User: The target is peptidyl-tRNA hydrolase.

Target sequence: MCTEARRYVYILVRKDLELKDIIVQTAHASYESAKEFKNNADRTSIIVLEVKDLYKLNDAKSYLNSNGINWTVYTEKSLGFGETAISTEALNNEQRKIMRKFQLLKV

Starting minibinder: DEEELKKFIKESSKKLRKLLKKDKEQAIYIGMLLIALAAMAKTGKKEGEFEVEMADSKGRKIRLRMNYNYDIDDIKAIIEKV

Backbone model:
């Protein structure tokens, strides 16, 4: 009611790109989540996770759908990469448990 | 302005490429600033906090915390000066 609890936006980015591209695609995905999903929290954590490749990114979409988590995809058309990252709506603490199967982006 | 932000992200990519060769730690810091800035561009609140979390090469958590009370143009300037 009065103070919004912290919310968590998860980004899953393909690791089969160069690091400079991984960072840029993550930033784009961050924007897409903010554009697509309303988040009124005073404090937001953006958690950056990695997936091996496009196939694992698609697996993640199915997993999120099965768990009722809304997401959006970023597609990088200008560089020929295709779909590079997905990002979630702002999640609460209970929903975070769903994301524990994924590993943080290791830079 | 969405178009302006997307252009800024693209231009920042060039700086990141060069910085990654020179100073990886600073490049990651700037990258985390960019990720936070991208999210902040759509917020309607003037005050608040964004935190970005990822891991270093050894799997240890790294975090960058940014407060909204900074002017977005000041954050852009930090990135641009790199």
């Amino acid at each position: 009611m009065c103070t919004e609890a912290r919310r968590y936006v998860y980004i899953l980015v393909r690791k089969d790109l160069e690091l400079k591209d991984i960072i840029v695609q993550t930033a784009h995905a961050s924007y897409e989540s903010a554009k697509e999903f309303k988040n009124n929290a005073d404090r937001t954590s953006i958690i950056v996770l990695e997936v091996k490749d496009l196939y694992k990114l698609n697996d993640a979409k199915s997993y999120l759908n099965s768990n009722g988590i809304n997401w959006t995809v970023y597609t990088e058309k200008s560089l020929g990469f295709g779909e590079t990252a997905i990002s979630t709506e702002a999640l609460n603490n209970e929903q975070r448990k769903i994301m524990r199967k994924f590993q943080l982006l290791k830079v | 302005d969405e178009e302006e932000l997307k252009k800024f992200i693209k231009e920042s990519s060039k700086k990141l490429r060069k910085l990654l060769k020179k100073d990886k730690e600073q490049a990651i810091y700037i990258g985390m600033l960019l990720i936070a800035l991208a999210a902040m561009a759509k917020t309607g609140k003037k005050e608040g906090e964004f935190e970005v979390e990822m891991a270093d090469s050894k799997g240890r958590k790294i975090r960058l915390r940014m407060n909204y009370n900074y002017d977005i143009d000041d954050i852009k300037a930090i990135i641009e000066k790199v």

Reply: The structures are predicted, and every change in binding is a computational model's assessment of them, not a measurement.

User: What does A39S, in the binder's second helix, do?

Reply: It scores level with the starting design, which remains the baseline. Like alanine, serine only grazes target S30, A34 and I46, so its hydroxyl seems to add little.

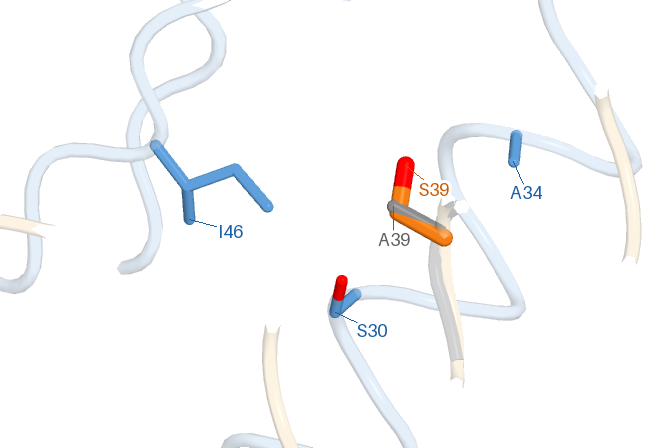
A39S beside target S30, A34 and I46, with the old side chain gray, the new one orange and target residues blue. In every panel, a dashed line is a polar contact in that particular model; the discussion ignores those that don't recur across predictions.

User: What about L34W and I35Q in that helix, with K61Y in the second strand?

Reply: This candidate scores far below the baseline and is dropped. Binder L34 rests against target A27, which tryptophan hardly reaches. Glutamine at 35 keeps the contacts with target T26, A27 and S30 but loses I46, while tyrosine at 61 leaves target L104. Binder E2 also loses its salt bridge to target K35. Disrupted hydrophobic packing is a plausible cause, though no single edit can be blamed.

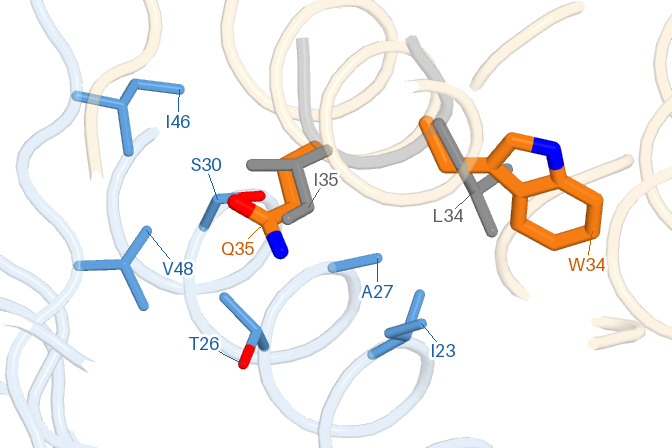
I35Q and L34W near target T26, A27, S30 and I46.

User: And K24L, A38L and A39M, all in the second helix?

Reply: Together they score about the same, so the baseline stays. Leucine at 24 cannot make lysine's hydrogen bond to the target's V107 backbone. Leucine at 38 meets target A27 and Y31 as alanine does, and methionine at 39 settles against target V9, S30 and I46. Gains and losses may cancel.

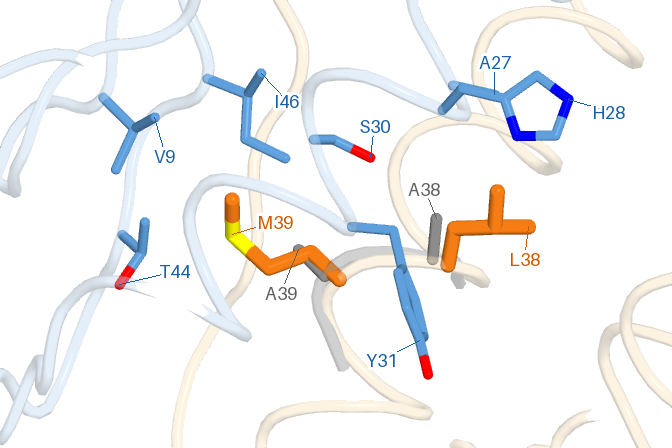
A39M and A38L among target V9, A27, S30, Y31 and I46.

User: How does E49Q, in the first strand, fare?

Reply: It is expected to make little difference and is not kept. The salt bridge to target R6 becomes a hydrogen bond, while backbone pairing with target D42 and T44 persists. The charge here appears dispensable.

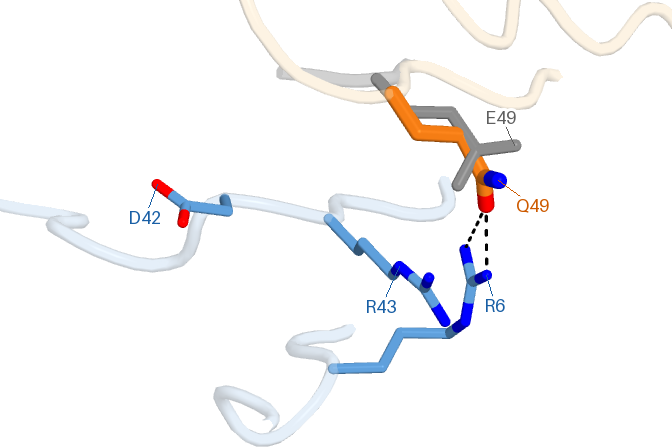
E49Q with target R6, D42 and R43.

User: What about E53D, further along that strand?

Reply: The score hardly moves, and the baseline stands. The shorter aspartate still lies against target I47 and keeps the backbone hydrogen bonds to target I46 and V48, which need no particular side-chain length.

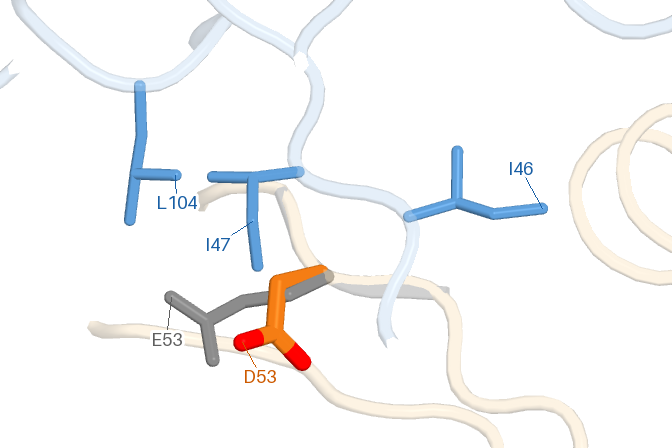
E53D near target I46 and I47.

User: What happens with K24M plus M54W and D56Y in the first strand?

Reply: The candidate is far inferior by the score and is discarded. In the baseline, binder K24 bonds to the target's V107 backbone, M54 nestles against target V48, L105 and V107, and D56 skims the target's C-terminus. The variant has no reliably predicted placement, so its contacts cannot explain the result. Crowding by the aromatic rings is only a guess.

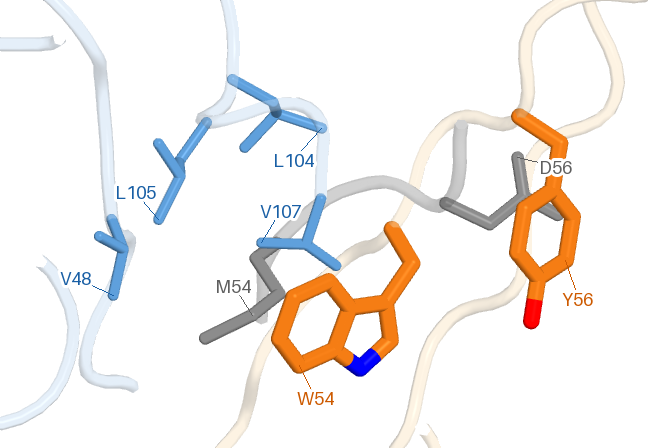
M54W and D56Y laid onto the baseline's pose, near target V48, L104, L105 and V107.

User: And I28F, in the second helix?

Reply: It is expected to hurt, so isoleucine stays. Phenylalanine keeps the contact with target V107 and adds target L19. The contacts alone don't explain the decline, but a rigid ring may fit this spot less comfortably than a compact branched chain.

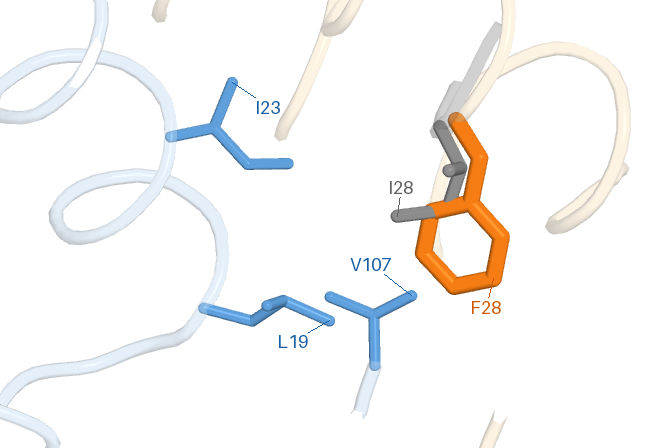
I28F with target L19, I23 and V107.

User: What about L5F in the first helix, with F50E and M54R in the first strand?

Reply: This one scores below the baseline and is set aside. Position 5 still touches target Y31, but glutamate at 50 largely gives up target T44 and I46. Arginine at 54 keeps target V107 while losing V48 and L105. Putting charges against hydrophobic surface probably costs something, although the edits are not separated.

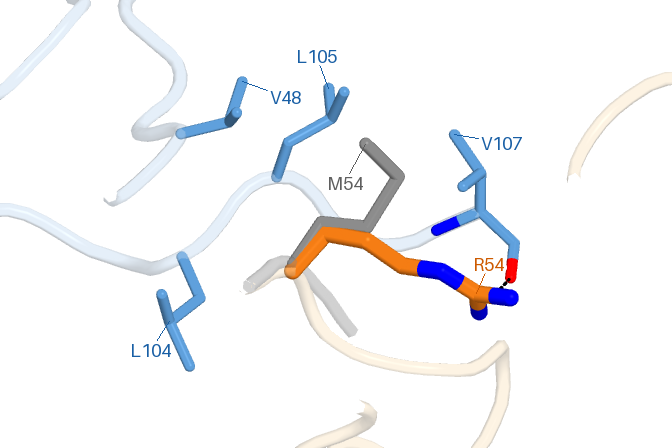
M54R near target V48, L105 and V107.

User: What does R65I, in the second strand, do?

Reply: It scores on a par with the baseline and is not adopted. Binder R65 sits near the similarly charged target R6, whereas isoleucine makes no lasting contact. Any repulsion it relieves seems minor.

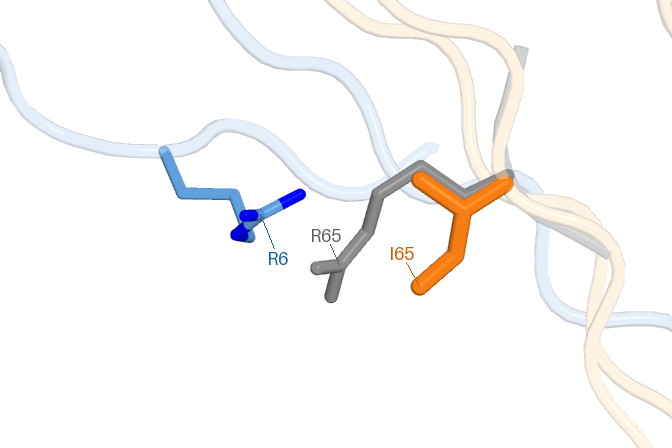
R65I and target R6.

User: And D56Q, in the first strand?

Reply: No real change is expected, so the baseline holds. Both side chains merely brush target K106 and V107, which may be why removing the charge matters so little.

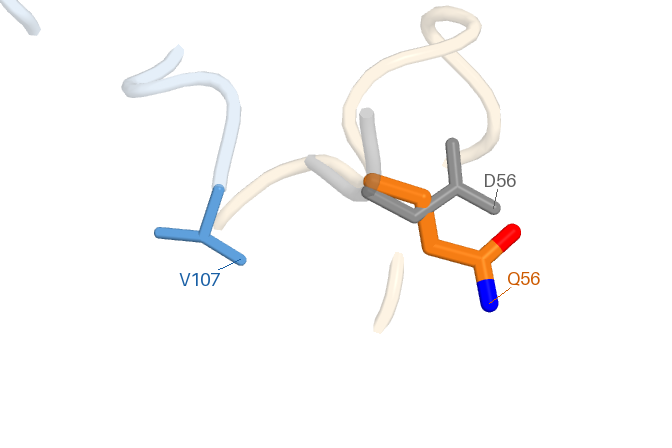
D56Q beside target V107.

User: How about K61N, in the second strand?

Reply: It is about even by the score and is left out. Lysine's long chain lies on target L104, which asparagine scarcely reaches, and binder E51 loses its salt bridge to target R6. Neither contact looks essential.

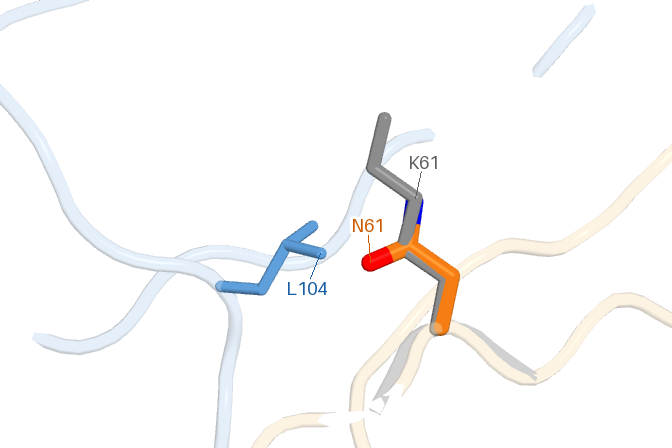
K61N beside target L104.

User: What about A39F, in the second helix?

Reply: It is superior by the score and becomes the baseline. Where alanine barely meets the target, phenylalanine packs against target V9, S33, A34, T44 and I46. The ring seems to fill a largely hydrophobic hollow between the target's helix and sheet that alanine and serine leave open.

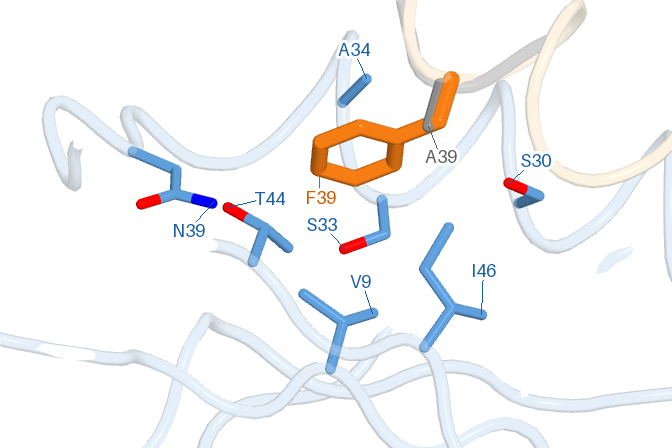
A39F among target V9, S33, A34, T44 and I46.

User: And I9L, in the first helix?

Reply: It scores much like the A39F baseline, which stays. Leucine keeps target H28 and adds A27, while binder L34 loses A27. This looks like an even trade between similar hydrophobic contacts.

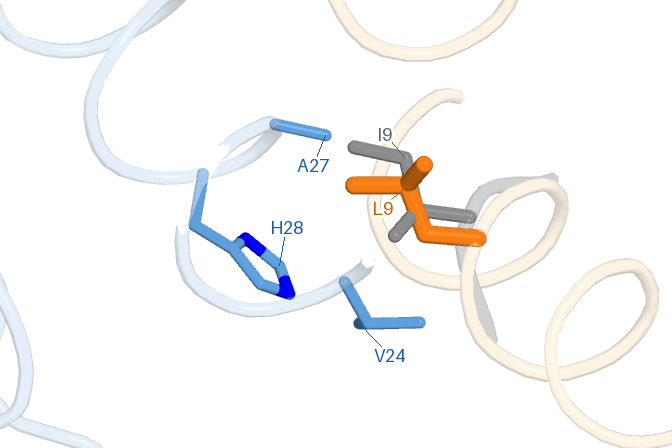
I9L near target V24, A27 and H28.

User: What about L5I and S13R in the first helix, with K42A in the second?

Reply: The candidate scores above the baseline, and all three edits carry forward. Isoleucine at 5 keeps target Y31, and alanine at 42 keeps target Y31, A34 and K35 while removing a positive charge near that lysine. Serine at 13 hardly reaches the target, but arginine lies along target K20, V24 and L79 and forms a salt bridge with D21, despite K20's like charge. Binder K6 also gains a salt bridge to target E32. The new charge pairs may contribute, but the credit belongs to the set.

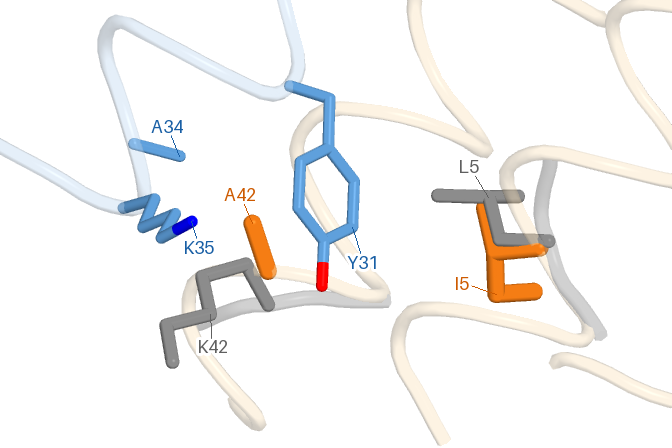
K42A and L5I near target Y31, A34 and K35.

User: What does F39Y do?

Reply: It is expected neither to help nor to hurt, so phenylalanine stays. Tyrosine keeps the ring's packing, touches target S33 and hydrogen bonds to target N39. The cost of partly burying a hydroxyl may offset that bond.

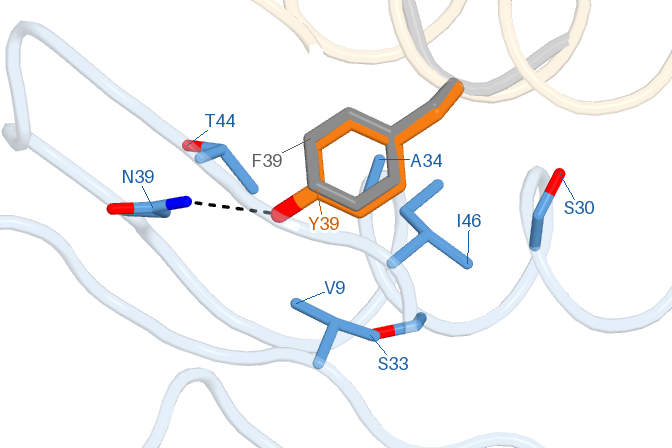
F39Y among target V9, S33, A34, N39, T44 and I46.

User: And K24M and F39L, with I62Y in the second strand?

Reply: They are expected to hurt greatly and are not kept. Methionine at 24 trades the bond to the target's V107 backbone for contact with target L19. Leucine at 39 touches target S30 but no longer reaches V9, and tyrosine at 62 loses isoleucine's faint contact with target V107. A less well filled hollow could contribute, but the cause is not isolated. The earlier candidate containing K24L loses the same hydrogen bond without falling behind.

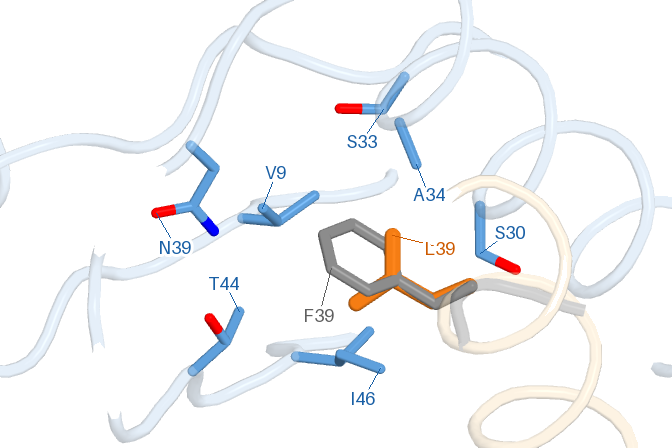
F39L among target V9, S30, A34, T44 and I46.

User: Which design is best overall, and what does this target want?

Reply: The best carries L5I, S13R, A39F and K42A. It scores above the start and has a confidently predicted interface.

Final sequence: DEEEIKKFIKESRKKLRKLLKKDKEQAIYIGMLLIALAFMAATGKKEGEFEVEMADSKGRKIRLRMNYNYDIDDIKAIIEKV

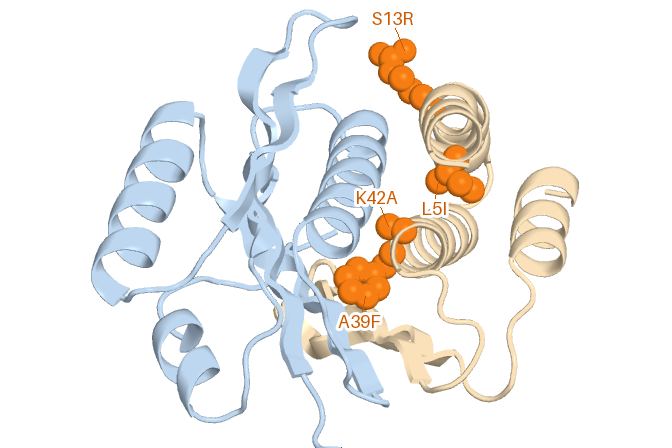
The final complex, with the target pale blue, the binder pale orange and side chains that differ from the start as orange spheres.

The predictions favor an aromatic ring at binder position 39, either phenylalanine or tyrosine, reaching toward target V9, A34 and I46. This is the only gain traced to a single edit.

The binder's helices cover the target helix around A27 and Y31 with aliphatic side chains at 5, 9, 34, 35 and 38. Arginine at 13, paired with target D21, and alanine at 42 are favored as a set with isoleucine at 5.

The binder's first strand pairs with the target through backbone hydrogen bonds at 49, 51, 53 and 55, with hydrophobic F50, V52 and M54 in between. Conservative polar edits at 49, 53, 56 and 61 are tolerated, as is removing the charge at 65.

The predictions disfavor phenylalanine in place of binder I28. Less certainly, since these appear only in combinations, they argue against charges at 50 and 54, tryptophan at 34 or 54, glutamine at 35, and methionine at 24.